Tuning a minibinder against a Streptomyces N-acetyltransferase

The target is an N-acetyltransferase from Streptomyces, or possibly one domain of it: MSGLRELLNRRFRSPHGTVRFHLDAPRGEAAGPRVLVFLDADDRTVGQLDHQVCGVCSAAFVRNIAVASHWQGRGVGREALTLLLDLAPGHRWSTSRQSTEGRGFFAALAEETGVDFVERGGRCPHMSTRA

The starting design is a minibinder of 83 residues: MSEKIVIEPVKVPKSVLEELEKSGEIKKVDPKDVEIPEEVYNLVEKSNYSLYLGEDEGRKEFVLVKLEKDGRARLIVVDEPSQ

Predicted structure:
Amino acid sequence: MSGLRELLNRRFRSPHGTVRFHLDAPRGEAAGPRVLVFLDADDRTVGQLDHQVCGVCSAAFVRNIAVASHWQGRGVGREALTLLLDLAPGHRWSTSRQSTEGRGFFAALAEETGVDFVERGGRCPHMSTRA
Amino acid sequence: MSEKIVIEPVKVPKSVLEELEKSGEIKKVDPKDVEIPEEVYNLVEKSNYSLYLGEDEGRKEFVLVKLEKDGRARLIVVDEPSQ
Repeated sequence: MSGLRELLNRRFRSPHGTVRFHLDAPRGEAAGPRVLVFLDADDRTVGQLDHQVCGVCSAAFVRNIAVASHWQGRGVGREALTLLLDLAPGHRWSTSRQSTEGRGFFAALAEETGVDFVERGGRCPHMSTRA
Repeated sequence: MSEKIVIEPVKVPKSVLEELEKSGEIKKVDPKDVEIPEEVYNLVEKSNYSLYLGEDEGRKEFVLVKLEKDGRARLIVVDEPSQ
């Protein structure tokens, strides 16, 4: 069971465990719903990030972020969204309605990344017509 | 029908990255020389990641590396699709 992941996991991962991300997306260029699933070491789901990305409009939308309570406060949501920003560079980001905690989360991430997450900024036409 | 990529981010000191390359645990590759998922290609082309090839349990895997200003490297380990 030795390997690069095991070496990195032993030396550089949190003692509370590691989180992996699984991107499950429709085929093609459709701007339809996508889910980034957060997995623990046993492949159990510990959260997800529901989103859409449109390459034609260079627009992206966060519908929902959910993290299991025992994983909250460990930066999992921050890591997940940071990954999506790298997967969709130069996109304009909007979100659904933000809770009080959500506003703090997005504000902190905007400060770190320079990306503005516009609450209720809407979806592009390609996102709305792909259900 | 969905496309699936398993992504494991980890942050390491730059010296660890250099150690892994020197030992042969990872090897830098040109994305044009290997078959990679579109998402991996976009990370290299658009988000300043370098592409490395590593091995885990006898299987090849992609390692994407982005150097950060604090002297650390962000590593993203991605499974190679089965043939």

The site combines a target strand with neighboring helices. The binder's first strand forms backbone hydrogen bonds with target F21, L23 and A25. Its second helix rests against target D86, L87 and P89, while other binder residues meet target L4, R5, L8 and F12 near the N-terminus. Every structure and outcome here comes from computation, and none from a laboratory measurement.

Each trial mutates the baseline, meaning the best design so far, and is compared with it. Residues belong to the binder unless marked as the target's.

There is reason to expect that S47→I/V78→D makes binding much weaker. In the baseline, S47 on the second helix sits against target D86 and hydrogen-bonds to its backbone, while V78 on the fourth strand only grazes target R5. Isoleucine is bulkier than serine and lacks its hydroxyl, which may spoil that fit. The variant cannot be placed reliably on the target, however, and either mutation could be responsible.

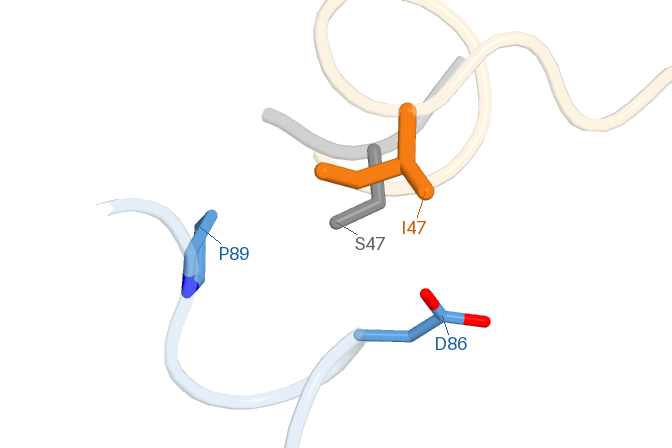
S47→I near target D86 and P89, with the old side chain gray, the new one orange and target residues blue. Dashes in these pictures mark polar contacts in a single prediction; a bond that most other predictions lack is treated as absent in the text.

The variant V16→D/Y49→N/R74→S has sharply lower predicted affinity than the baseline. V16 on the first helix normally lies against target F12, loop residue Y49 hydrogen-bonds to target D86, and R74 on the fourth strand forms a salt bridge with target E79. No dependable bound arrangement emerges. Plausibly, aspartate suits an aromatic neighbor poorly, and the shorter asparagine and serine cannot reach the old partners.

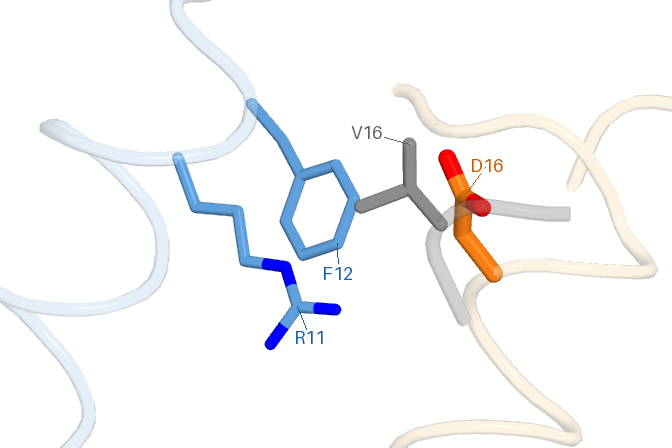
V16→D beside target R11 and F12.

Next is the binder carrying K11→M/K46→F, which is predicted to match the baseline. Position 11 on the first strand hardly reaches target F12 with either side chain. On the second helix, phenylalanine rests on target P89 as lysine did, suggesting that lysine's hydrocarbon stem already serves this contact. V10 picks up target L8 without evident benefit. A tie leaves the baseline unchanged.

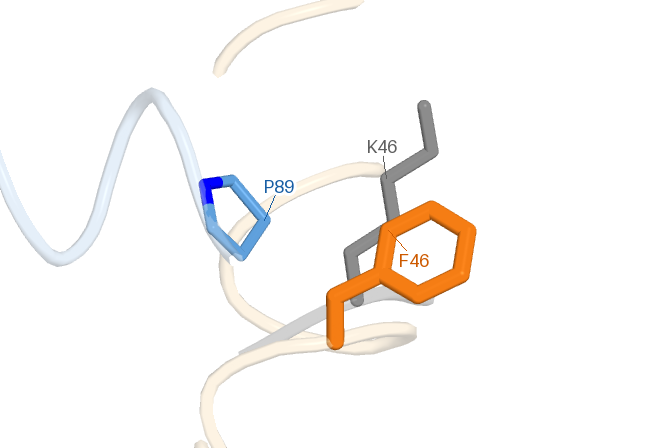
K46→F next to target P89.

Once L43→W/K66→R is introduced, the modelled interaction weakens. Arginine preserves the salt bridge from the third strand to target D86. On the second helix, L43 lay against target D86 and L87, whereas tryptophan meets target L23 and L87. Some contacts form elsewhere, but E39 and K46 lose their packing and S47 its hydrogen bond. The large ring may displace this helix, and the mutations are dropped.

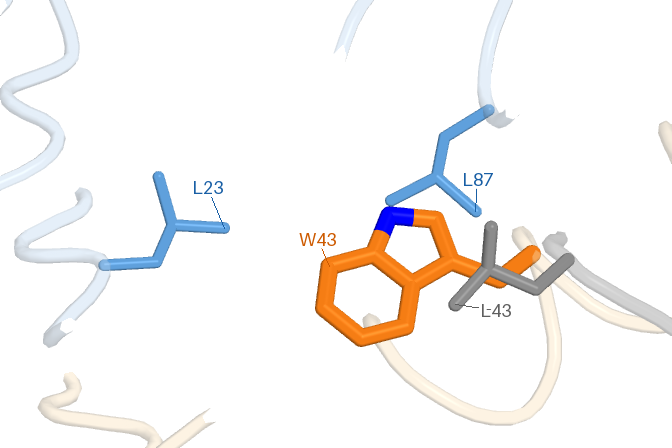
L43→W with target L23 and L87, the old binder overlaid on the new pose.

With D56→Y in place, the binder is expected to perform about as well as the baseline. Aspartate on the second strand touches target G3, and tyrosine extends that contact to target L4 and L7. E61 also gains a hydrogen bond to the backbone of target L4, while P13 leaves target F12. Covering more nonpolar surface does not automatically improve a design, and the mutation is set aside.

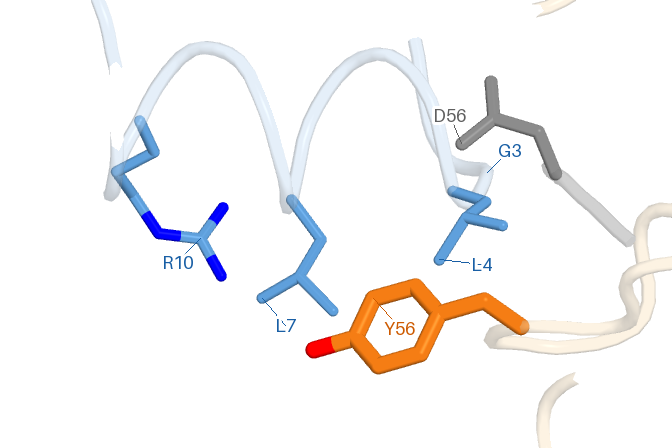
D56→Y with target G3, L4, L7 and R10, the old binder overlaid on the new pose.

Predicted affinity for the E57→P variant stays about the same. This loop glutamate leans on target M1, whereas proline finds no lasting partner. The salt bridge from K66 to target D86 is among the other losses, while N42 gains a hydrogen bond to the backbone of target L87. These changes may offset one another or simply matter little.

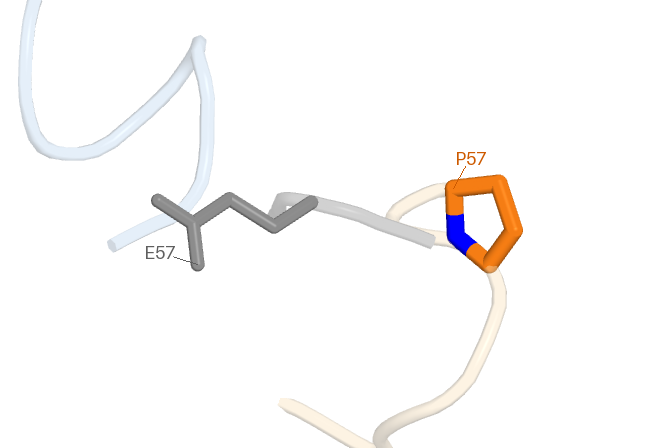
E57→P, the old binder overlaid on the new pose, with no target residue near enough to draw.

There is reason to expect that D56→F/D79→E makes binding neither stronger nor weaker. Phenylalanine spreads from target G3 onto target L4 and L7, much as tyrosine did. On the fourth strand, glutamate keeps the charge of D79 but loses its salt bridge with target R5, a reminder that even a conservative mutation changes geometry. The baseline stands.

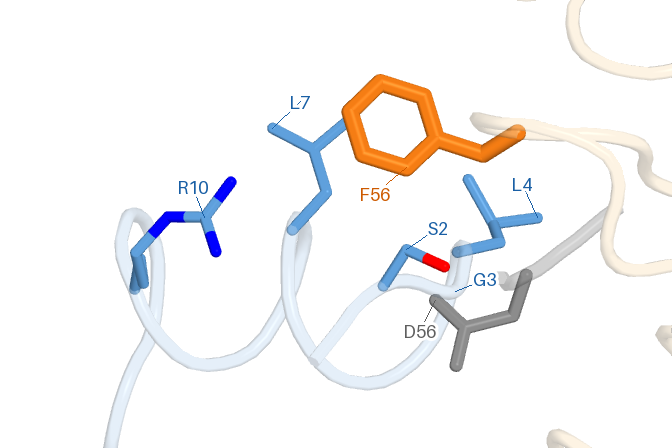
D56→F with target S2, G3, L4, L7 and R10, the old binder overlaid on the new pose.

For the variant V16→L/L43→K, computed affinity falls far below the baseline, and no trustworthy model of the complex results. Leucine keeps position 16 nonpolar where valine met target F12. Lysine, though, puts a charge where L43 nestled against target D86 and L87. Losing that hydrophobic fit seems the likelier cause, despite the nearby acid, although the mutations are not tested separately.

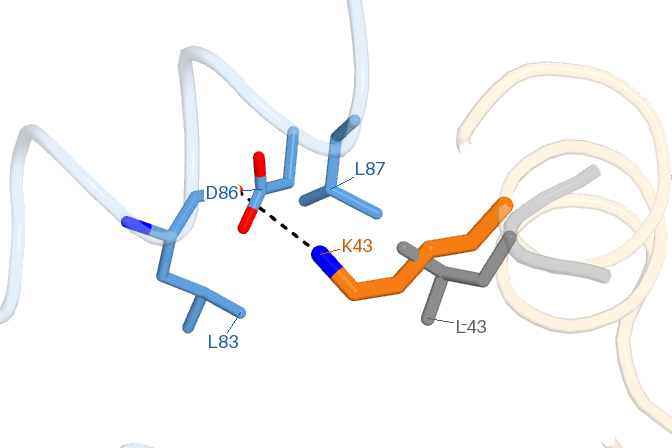
L43→K among target L83, D86 and L87.

The binder carrying M1→W/V6→I/K66→N is predicted to bind about as well as the baseline. At the N-terminus, tryptophan only skims target R27, where methionine made fuller contact. On the first strand, isoleucine keeps target R20 and adds target H22. Asparagine gives up the salt bridge from position 66 to target D86, so that bridge appears dispensable, at least in this combination. None is kept.

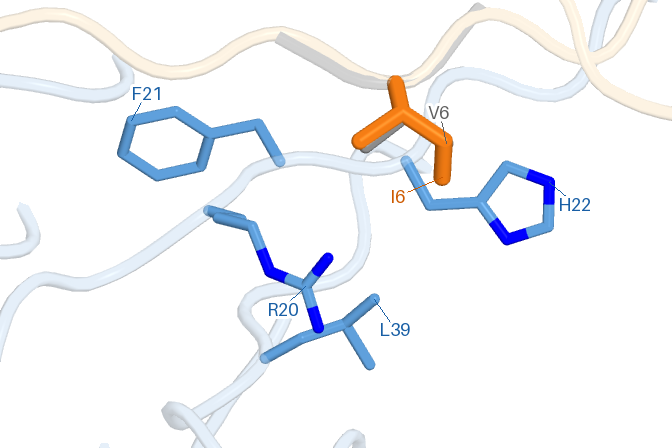
V6→I near target R20, F21, H22 and L39.

Once E8→R/V10→I is introduced, the predicted strength of the interaction is essentially unaltered. Both positions lie on the first strand. Arginine replaces a salt bridge to target R5 with a positive charge close to target R5 and R20, which would ordinarily be unfavorable. Compensation may come from isoleucine's firmer contact with target L8, or from new salt bridges joining D56 to target R5 and R74 to target D86.

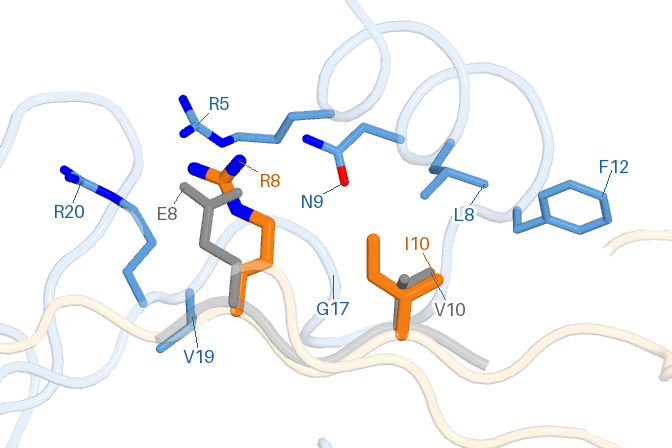
E8→R/V10→I with target residues including R5, L8, F12 and R20.

With E39→D/L43→F/E57→R in place, the binder is predicted to underperform the baseline. On the second helix, the shorter aspartate loses target L87, while phenylalanine keeps target L87 but loses target D86. The loop arginine scarcely reaches target M1. Packing by P13, L20 and K46 also disappears. Again an aromatic residue at position 43 accompanies a looser helix contact, though the other mutations may share the blame.

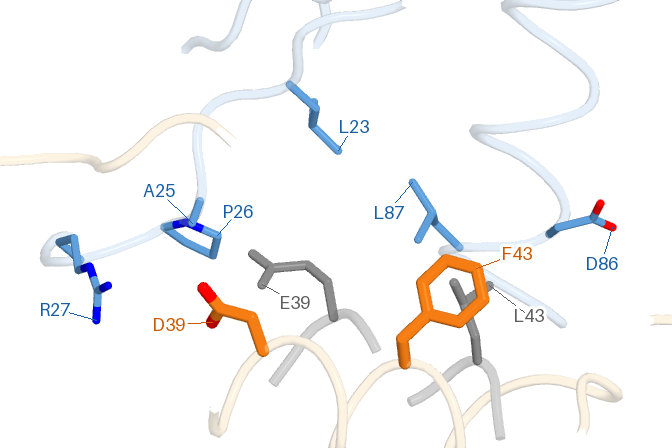
L43→F/E39→D with target residues including A25, P26, D86 and L87.

Predicted affinity for the S2→A/I7→K/S47→K variant drops steeply, leaving its position on the target uncertain. S2 had only a marginal role, but I7 pairs its backbone with target F21 and lays its side chain on target L83. Lysine there probably forces a charge into a nonpolar patch. Lysine at position 47 also replaces the small hydroxyl side chain bonded to the backbone of target D86, offering another explanation.

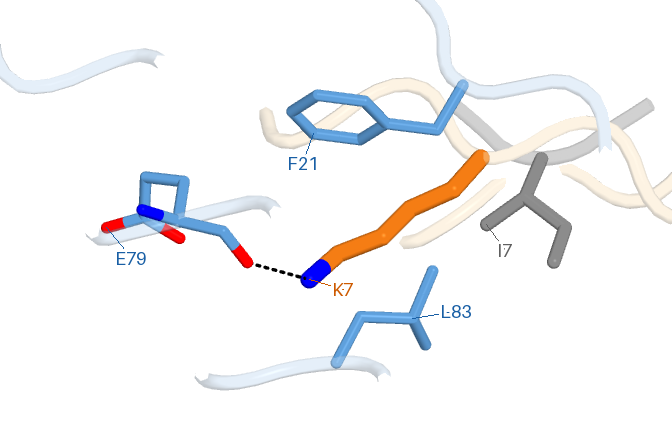
I7→K near target F21, E79 and L83.

There is reason to expect that D56→F alone leaves binding about as strong as before. The ring keeps target G3 and adds target L7, while L20 loses target L4. This agrees with the earlier trials at position 56 and suggests that D79→E was not masking a benefit. The starting design remains the baseline.

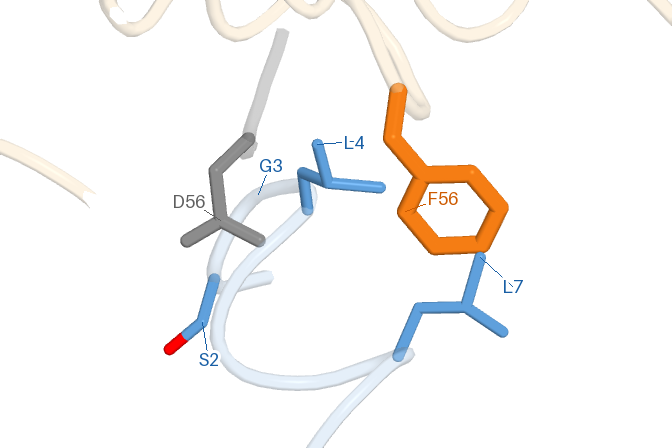
D56→F with target S2, G3, L4 and L7, the old binder overlaid on the new pose.

The variant E3→I/I5→L has higher predicted affinity than the baseline. These first-strand positions keep their backbone hydrogen bonds to target A25 and L23, respectively. Isoleucine now presses against target A25 as well as R27, and M1 adds a backbone hydrogen bond with target R27. Elsewhere, P9 gains target E79 and V77 loses target R5. Isoleucine favors strands and may steady the end of the pairing, though leucine could contribute too. Both mutations enter the baseline.

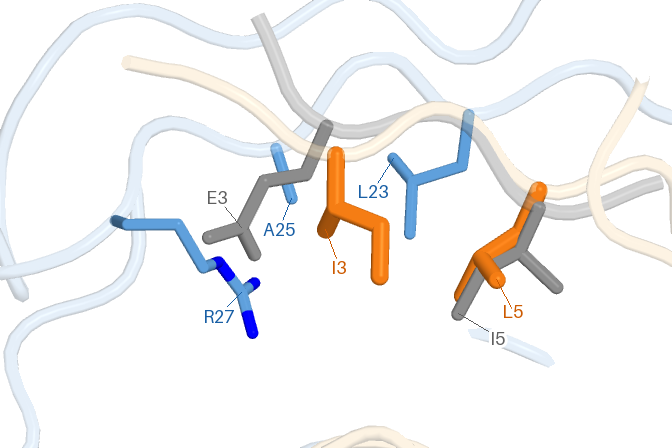
E3→I/I5→L alongside target L23, A25 and R27.

The binder carrying E8→Q/P9→I/D56→Y is predicted to outperform this new baseline. Glutamine trades the salt bridge with target R5 for hydrogen bonds to target N9 and the backbone of target G17. Isoleucine keeps target F21 and exchanges target E79 for the nonpolar L83; replacing proline may also make the first strand more regular. I76 reaches target L83 as well. Position 56, already marginal in the baseline, has no consistent contact as tyrosine, so the first-strand mutations seem the likelier contributors. All three are carried forward.

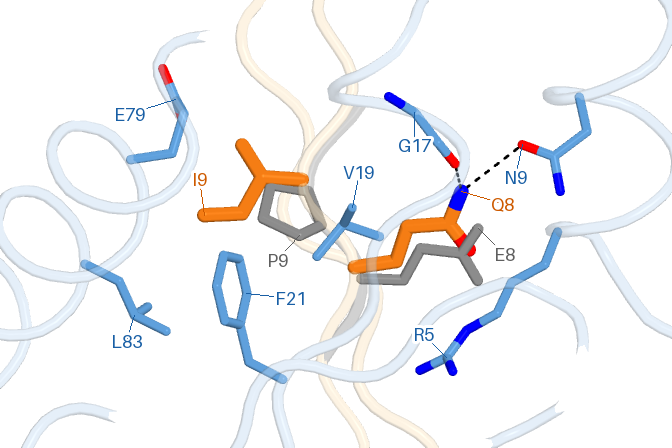
E8→Q/P9→I with target residues including R5, N9, G17, F21 and L83.

Once E61→V is introduced, the modelled interaction strengthens. Glutamate on the third strand hydrogen-bonded to the backbone of target L4, which valine merely brushes, so the local contacts do not explain the gain. The binder shifts, however: V12 meets target L7, L20 and E25 meet target G3, and Q8 loses its recent hydrogen bonds. Removing the charge may let the binder settle better against the target's N-terminal helix. The mutation is kept.

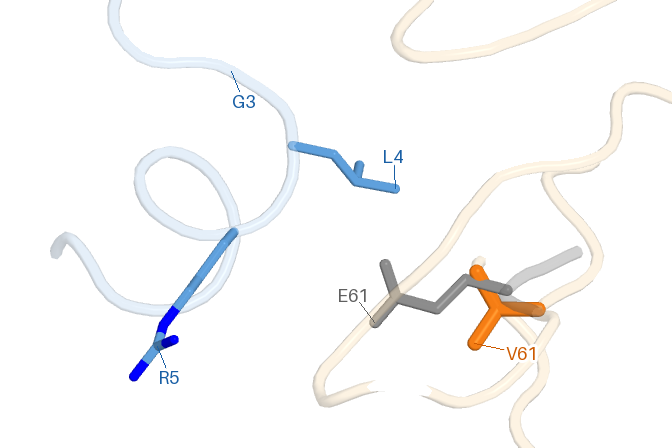
E61→V near target G3, L4 and R5.

The best design overall carries E3→I/I5→L/E8→Q/P9→I/D56→Y/E61→V, has a confidently modelled interface, and is predicted to bind far better than the start: MSIKLVIQIVKVPKSVLEELEKSGEIKKVDPKDVEIPEEVYNLVEKSNYSLYLGEYEGRKVFVLVKLEKDGRARLIVVDEPSQ

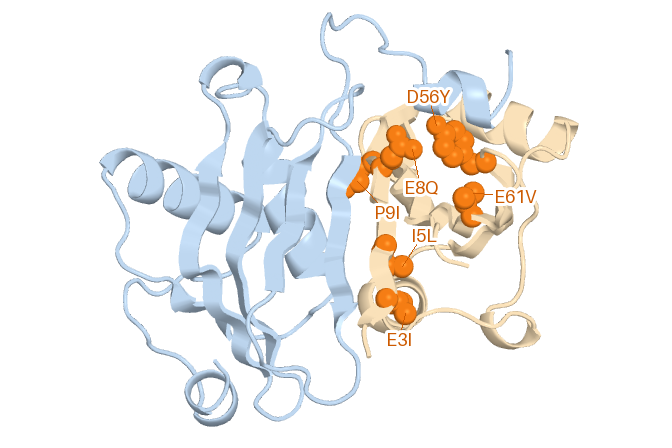
The final complex, with the target pale blue, the binder pale orange and side chains that differ from the start as orange spheres.

Against this target, the predictions favor a first strand that pairs with target F21, L23 and A25, with backbone bonding extended to target R27. Nonpolar side chains suit it: I3 against target R27, leucine at position 5, and I7 and I9 against target L83. The improvements along this strand come in groups, so no single mutation there can claim them.

Around target D86 and L87, the favored arrangement is a medium-sized aliphatic residue at position 43, a small hydrogen-bonding serine at 47 and tyrosine at 49, with R74 pairing with target E79. Near the target's N-terminal helix, valine is preferred to glutamate at position 61, the only gain traced to one mutation. In the resulting pose, V10, V12, L20 and V77 cover the target's leucines there. Y56 meets target R5, L8 and N9, although tyrosine alone brings no predicted gain in the starting design.

The predictions argue against charges at the nonpolar positions 7, 16 and 43, aromatic bulk at 43, and larger residues at 47, with the caution that each warning rests on combined mutations. Salt bridges from positions 8, 66 and 79 appear negotiable. What the models favor preserving is the paired strand, its nonpolar packing and the close fit of the second helix.